Researcher: The binder covers a surface made mostly of β-strands on a CopG family transcriptional regulator from Bacillales. It is a nanobody, numbered sequentially along its chain.

Target: MKRITFATPEELIQHCQSEEVSLVVEYRDEVNKQRQVILTGEQLEEAQSYLNFSKSEAYYRKDGLFYEVIAGWK

Starting nanobody: QVQLVESGGGLVQAGGSLRLSCAASGITVSDSIMAWYRQDPGKQRALVARIFGPDDITYDDSVKGRFTISRDNAKNTVHLQMNSLKPEDTAVYYCNALSFEYQEGYWGQGTQVTVSS

Backbone model:
Amino acid sequence: MKRITFATPEELIQHCQSEEVSLVVEYRDEVNKQRQVILTGEQLEEAQSYLNFSKSEAYYRKDGLFYEVIAGWK
Amino acid sequence: QVQLVESGGGLVQAGGSLRLSCAASGITVSDSIMAWYRQDPGKQRALVARIFGPDDITYDDSVKGRFTISRDNAKNTVHLQMNSLKPEDTAVYYCNALSFEYQEGYWGQGTQVTVSS
Repeated sequence: MKRITFATPEELIQHCQSEEVSLVVEYRDEVNKQRQVILTGEQLEEAQSYLNFSKSEAYYRKDGLFYEVIAGWK
Repeated sequence: QVQLVESGGGLVQAGGSLRLSCAASGITVSDSIMAWYRQDPGKQRALVARIFGPDDITYDDSVKGRFTISRDNAKNTVHLQMNSLKPEDTAVYYCNALSFEYQEGYWGQGTQVTVSS
């Protein structure tokens, strides 16, 4: 898996939109329940609310490779 | 129609081993994030292991060194080798797929693992 760093959630969202890739966010919600969401197209604009969870992890796939998002805003 | 079918669960004594299998149809495991979750009665599902790409694997700390997730792309299956089992490993285990092709997550029906002392 490759790693890619973004300074802000907005940069990550814009990257996913321009590359036409879906973003997977895994997070623990406010009651510590493990959740997963896959965001594509217009849904990517809502990604920030999921990325704001302190124990969130994000991934995407491009050209047969998986990328782990390193959150520069955390 | 996407389907994930788990098998290989059962009753085993502490210190024993089980191999769980997840047969996927309708999706391609090599194009998905594949995982095993567990669920205890009255609790939410918790990640046990997940596999990205060929060799990117994450384990929960409680199973590191004892459990091994693997996939067989030719058979479109994912496995969880569970060694050195403990009574606290008792749970229903679920196969999970996050499909980038269909932009959705899928769950199997679950398989019971029971570890007796």

Modeller: All structures and binding effects here are computed, with no experimental test. Each candidate is compared with the parent, the best design so far.

Researcher: Do G53L, F100P and E104T damage the interface?

Modeller: Yes, binding likely suffers, and no reliable pose emerges. In CDR3, Phe100 lies against target Val24, Tyr60, Arg61 and Phe66, a patch proline probably cannot fill. Gly53 and Glu104 had little or no contact.

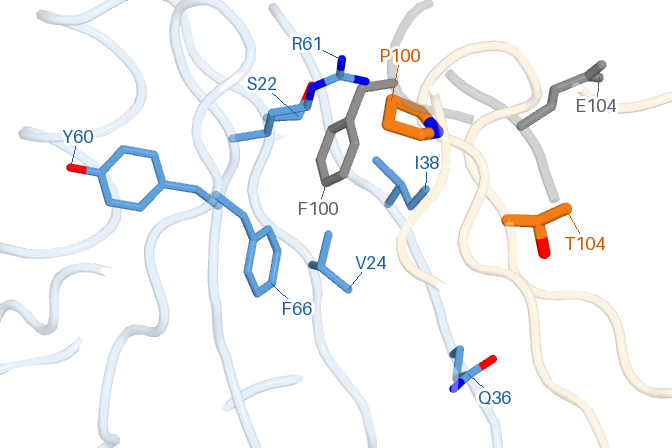
F100P and E104T near target Val24, Ile38 and Phe66, with old side chains gray, new ones orange and target residues blue. Only one of the repeated predictions is pictured each time, with dashes for its possible hydrogen bonds; the text follows the consensus of the predictions, so the two can differ.

Researcher: Do I33V, N96Q and F100R affect binding at all?

Modeller: Yes, they are predicted to weaken it, leaving the pose uncertain. Ile33 met target Tyr59 and Phe66, and Asn96 hydrogen-bonded to target Gln36. Arg100 would bring positive charge near target Arg61, possibly a poor exchange for the ring.

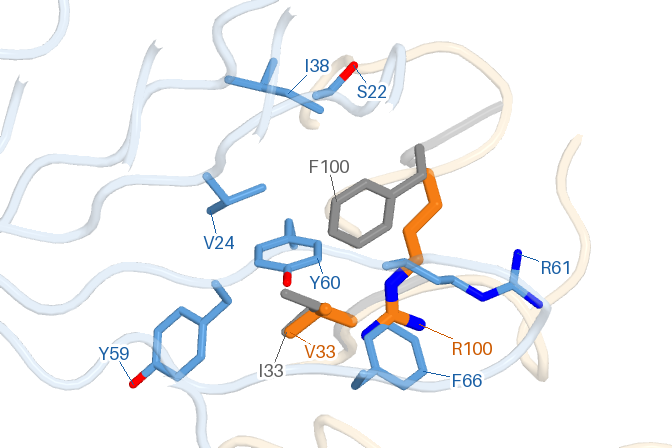
F100R and I33V on the parent's pose, near target Tyr59, Arg61 and Phe66.

Researcher: What do D31G, R50Y and L98F do to binding?

Modeller: They likely weaken it, with no dependable pose. They remove the salt bridges from Asp31 to target Arg61 and from Arg50 to target Glu26 and Glu57, a plausible cost. Phenylalanine also adds bulk where Leu98 met target Val24 and Gln36.

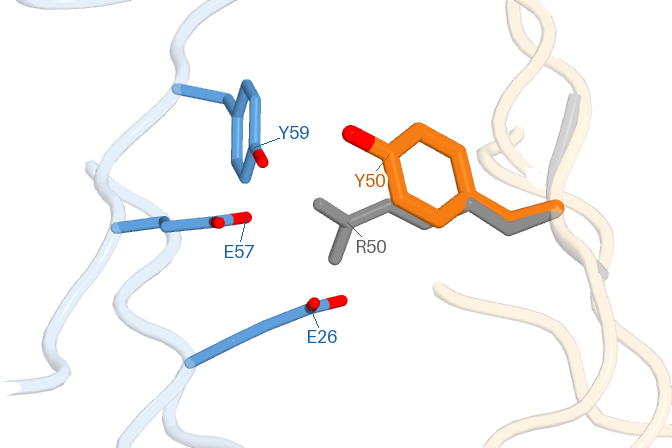
R50Y on the parent's pose, beside target Glu26, Glu57 and Tyr59.

Researcher: What do F52V, T58M and Q103A do to affinity?

Modeller: They raise predicted affinity greatly, making this the parent. In CDR2, Val52 keeps target Met1 and Phe66 but loses Tyr59, while Met58 reaches target Gln34, where threonine had no steady partner. Ala103 still rests on target Thr40, without glutamine's hydrogen bond or Ile38 contact. Framework Leu47 gains target Gln34, and Ile33 trades target Phe66 for Val24. The binder may seat better, but no substitution earns the credit alone.

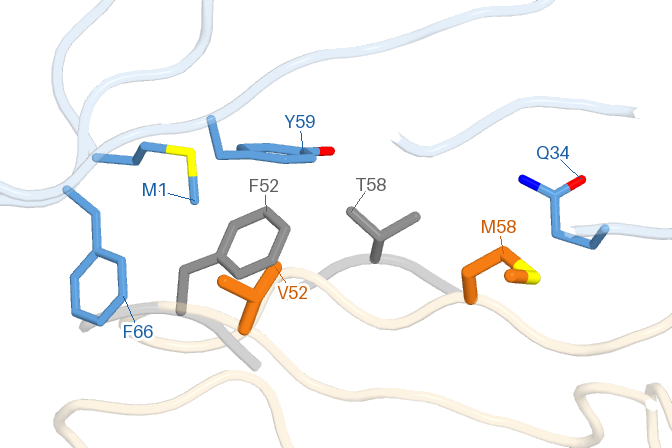
F52V and T58M with target Met1, Gln34, Tyr59 and Phe66.

Researcher: Do D31E, S32I and A103S harm the interface?

Modeller: Yes, binding likely suffers badly, and the pose is unresolved. Glu31 keeps its charge, but its length may misplace the bridge to target Arg61. Ser32 only grazed target Phe66, and Ser103 adds a hydroxyl by target Thr40. The old contacts don't explain so large a loss.

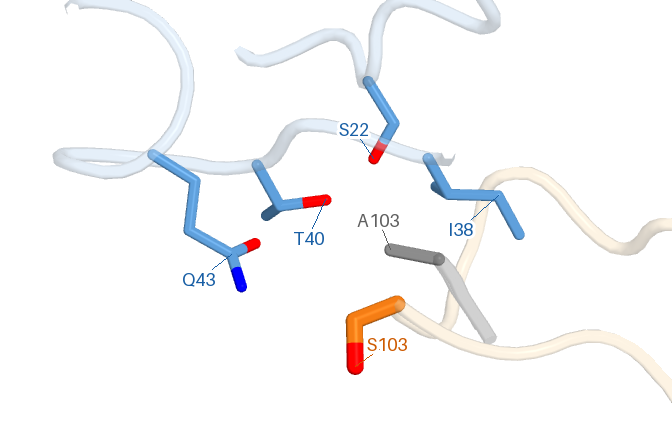
A103S among target Ser22, Ile38, Thr40 and Gln43.

Researcher: Do S30W, D56L and A103H change binding?

Modeller: Yes, they likely weaken it sharply, with no trustworthy pose. Leu56 removes a negative charge near target Glu68, which could help, but tryptophan and histidine may crowd the spots where Ser30 brushed target Phe66 and Ala103 met target Thr40.

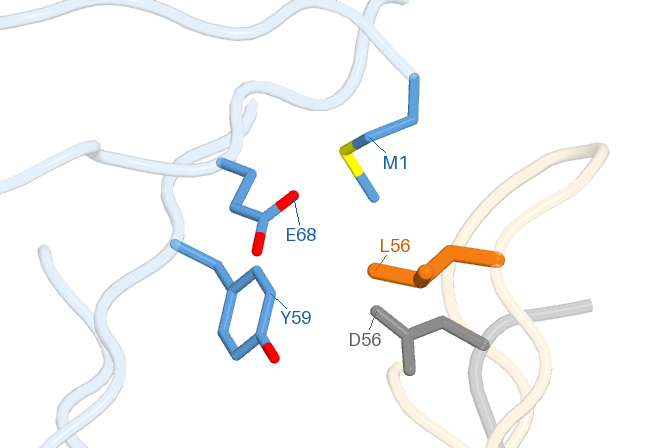
D56L beside target Met1, Tyr59 and Glu68.

Researcher: How do D56N, I57T and N96Y affect binding?

Modeller: They strengthen predicted binding, and all carry forward. Asn56 sheds the charge near target Glu68 but now only skims target Met1. Position 57 stays out of steady contact, and Tyr96 grazes target Gln36, as asparagine did. Leu98 gains target Ile38, which may help, though the cause remains unclear.

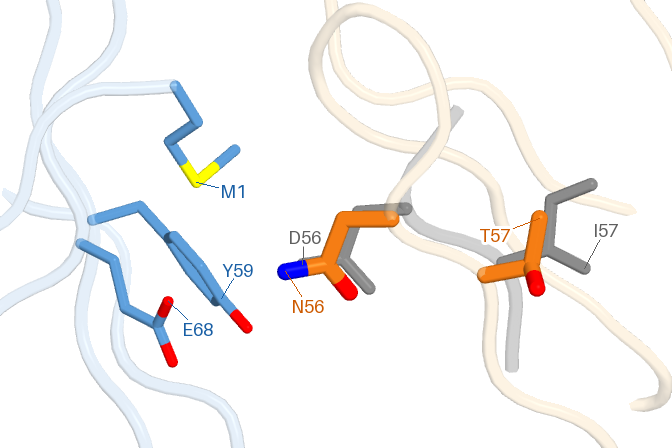
D56N and I57T near target Met1, Tyr59 and Glu68.

Researcher: What happens to affinity with V52I, M58Y and Y96F?

Modeller: Predicted affinity falls steeply, and no pose is reliable. In this parent Val52 nestles against target Met1, Tyr59 and Phe66, where isoleucine's shape may fit poorly. A rigid Tyr58 may not reproduce methionine's contact with target Gln34. Tyr96 had only marginal contact.

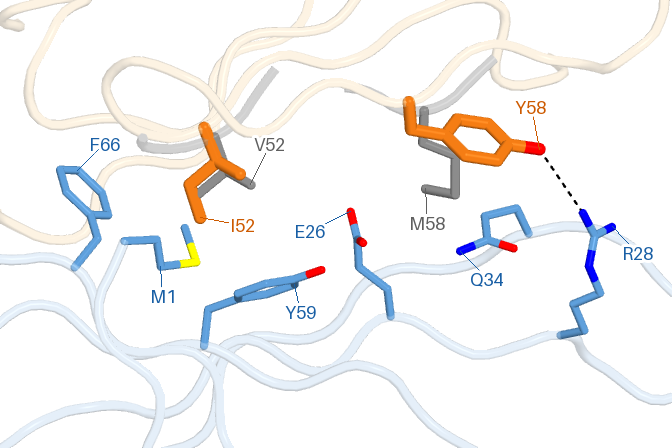
V52I and M58Y near target Met1, Gln34, Tyr59 and Phe66.

Researcher: Do R50L, V52I and L98Y damage the interface?

Modeller: Yes, binding likely suffers severely, without a settled pose. Leucine cannot replace Arg50's salt bridges or its hydrogen bond to target Tyr59. Ile52 recurs, and Tyr98 may be too bulky against target Val24 and Ile38.

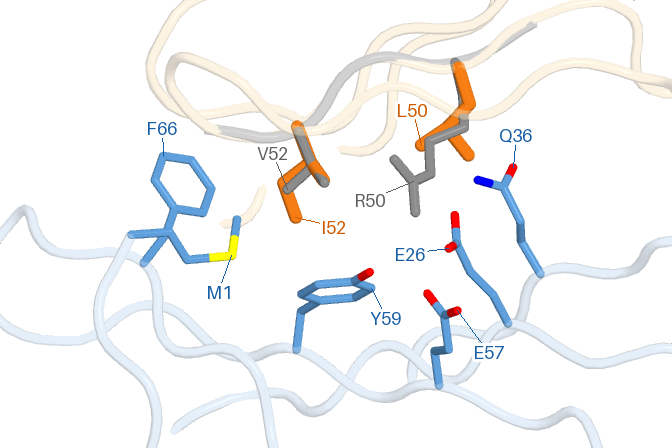
R50L and V52I on the parent's pose, near target Glu26, Glu57, Tyr59 and Phe66.

Researcher: Do V29I, L98I and S99D do anything to binding?

Modeller: Not really. They are predicted to be neutral, so the parent stays. Ile98 keeps leucine's contacts with target Val24 and Ile38 and adds Gln36, suggesting either shape fits. Position 29 has no steady partner, and Asp99 loses only serine's faint touch on target Ile38.

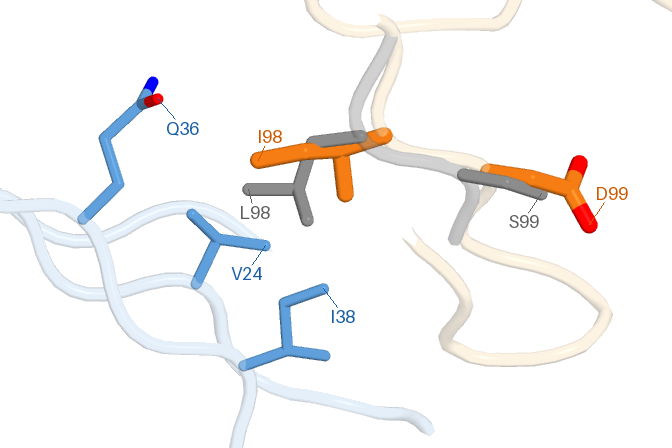
L98I and S99D beside target Val24, Gln36 and Ile38.

Researcher: What do M58I, L98S and F100I do to binding?

Modeller: They likely weaken it greatly, leaving the placement uncertain. Ser98 and Ile100 offer less nonpolar surface around target Val24, probably leaving gaps, and Ile58 may fall short of target Gln34.

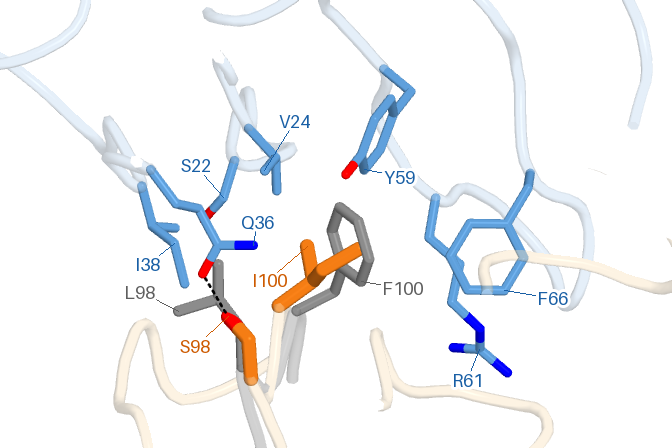
F100I and L98S near target Val24, Ile38, Arg61 and Phe66.

Researcher: What do D31N, I33L and E104Q do to affinity?

Modeller: They lower predicted affinity substantially, and the pose shifts. Position 31 leaves target Arg61 for Tyr50, position 33 leaves target Val24 for Tyr27, and Gln104 grazes target Lys74. Framework Gln44 loses its hydrogen bond to target Arg35. Neutralizing Asp31 may release an anchor.

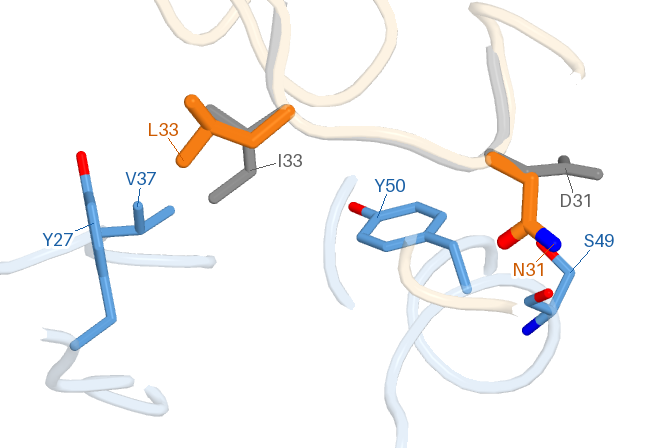
D31N and I33L near target Tyr27 and Tyr50, with the old binder laid onto the new pose.

Researcher: Do S32N, I33L and A103P hurt the interface?

Modeller: Yes, binding likely suffers. Asn32 grazes target Phe66 as serine did, and Pro103 adds target Ile38 to Thr40. But Leu33 exchanges target Val24 for Gln36, and Gln44 again loses its hydrogen bond. Both Leu33 candidates lose these contacts, hinting that isoleucine's branching matters.

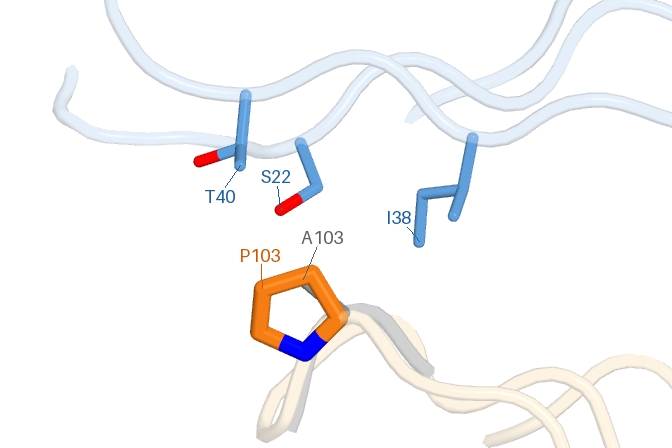
A103P beside target Ser22, Ile38 and Thr40.

Researcher: Do N56E, L98I and Y102R affect binding at all?

Modeller: Yes, they are predicted to strengthen it, and this becomes the parent. Glu56 restores firm contact with target Met1, so negative charge seems acceptable here. Ile98 again adds target Gln36, and Phe100's backbone gains a hydrogen bond to target Ser22. Position 102 has no steady contact either way. L98I also appeared in the neutral candidate, so it may not explain the gain.

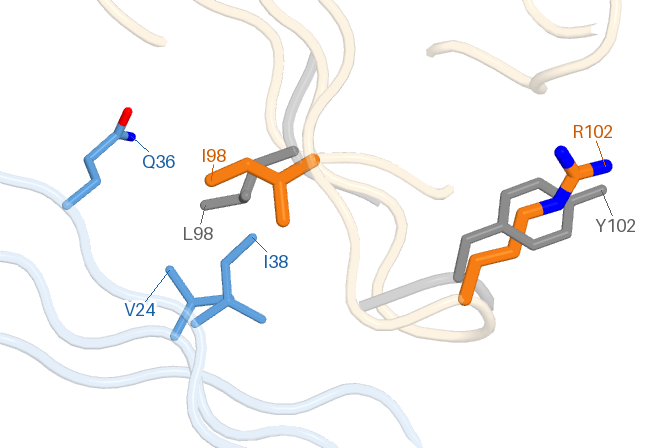
L98I and Y102R with target Val24, Gln36 and Ile38.

Researcher: What do V52I, G53N and F100Y do to binding?

Modeller: They likely weaken it drastically, with no credible pose. Tyr100 adds a hydroxyl that its closely fitted site may not accommodate, and Asn53 adds a side chain where glycine brushed target Met1 and Phe66. Ile52 again accompanies a large loss, though never alone.

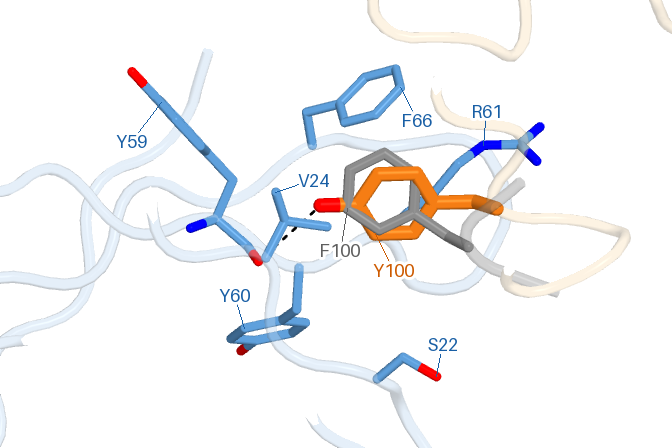
F100Y among target Val24, Tyr59, Tyr60, Arg61 and Phe66.

Researcher: How do V52F, E56L and A103Y affect affinity?

Modeller: They lower predicted affinity greatly. Leu56 keeps target Met1, but Phe52 loses target Phe66. Tyr103 leaves target Thr40 for Val21, Ser22 and Ile38, and hydrogen-bonds to target Arg61's backbone, while Phe100 loses its bond to target Ser22. The larger rings may displace a better fit.

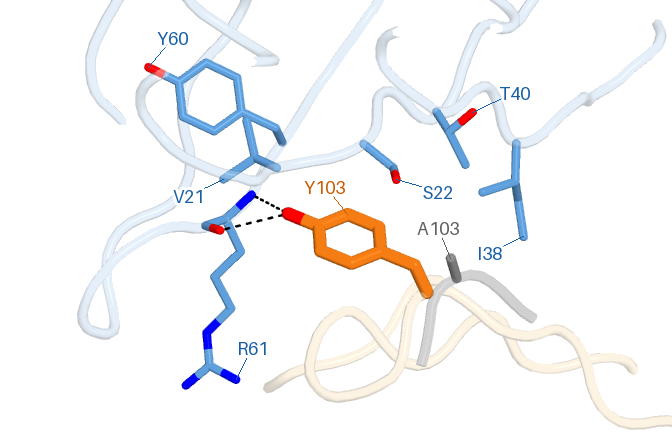
A103Y near target Val21, Ser22, Ile38, Thr40 and Arg61.

Researcher: Which design is best overall?

Modeller: The one carrying F52V, N96Y, I57T, T58M, Q103A, D56E, L98I and Y102R. It is predicted to bind far better than the start, with a confidently modelled interface.

Final nanobody: QVQLVESGGGLVQAGGSLRLSCAASGITVSDSIMAWYRQDPGKQRALVARIVGPDETMYDDSVKGRFTISRDNAKNTVHLQMNSLKPEDTAVYYCYAISFERAEGYWGQGTQVTVSS

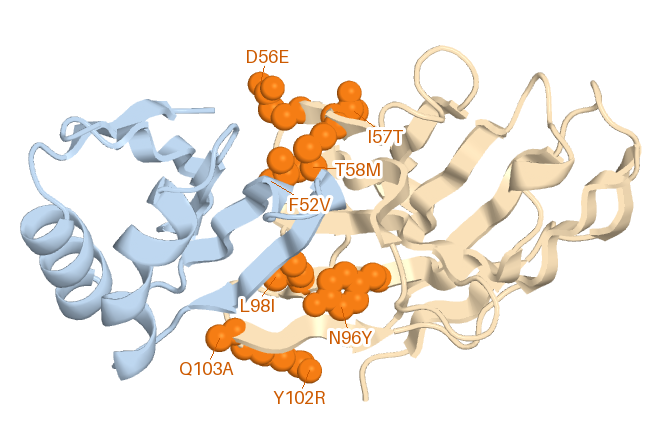
The final complex, with the target pale blue, the binder pale orange and side chains that differ from the start as orange spheres.

Researcher: What does this target want from a binder?

Modeller: The predictions favor a nonpolar center with matched charges around it. Phe100 covers target Val24, Tyr59, Tyr60, Arg61 and Phe66, supported by Ile33 and by isoleucine or leucine at 98. Asp31 pairs with target Arg61, and Arg50 with target Glu26 and Glu57. Small Val52 and Ala103 appear to suit target Phe66 and Thr40 respectively, while longer Glu56 and Met58 reach target Met1 and Gln34. Framework Tyr37 and Gln44 hydrogen-bond to target Gln36 and Arg35.

They disfavor removing those salt bridges, replacing Phe100, putting rings at 98 or 103, and even the modest swaps V52I and I33L. Since substitutions always came in groups, each preference is an inference.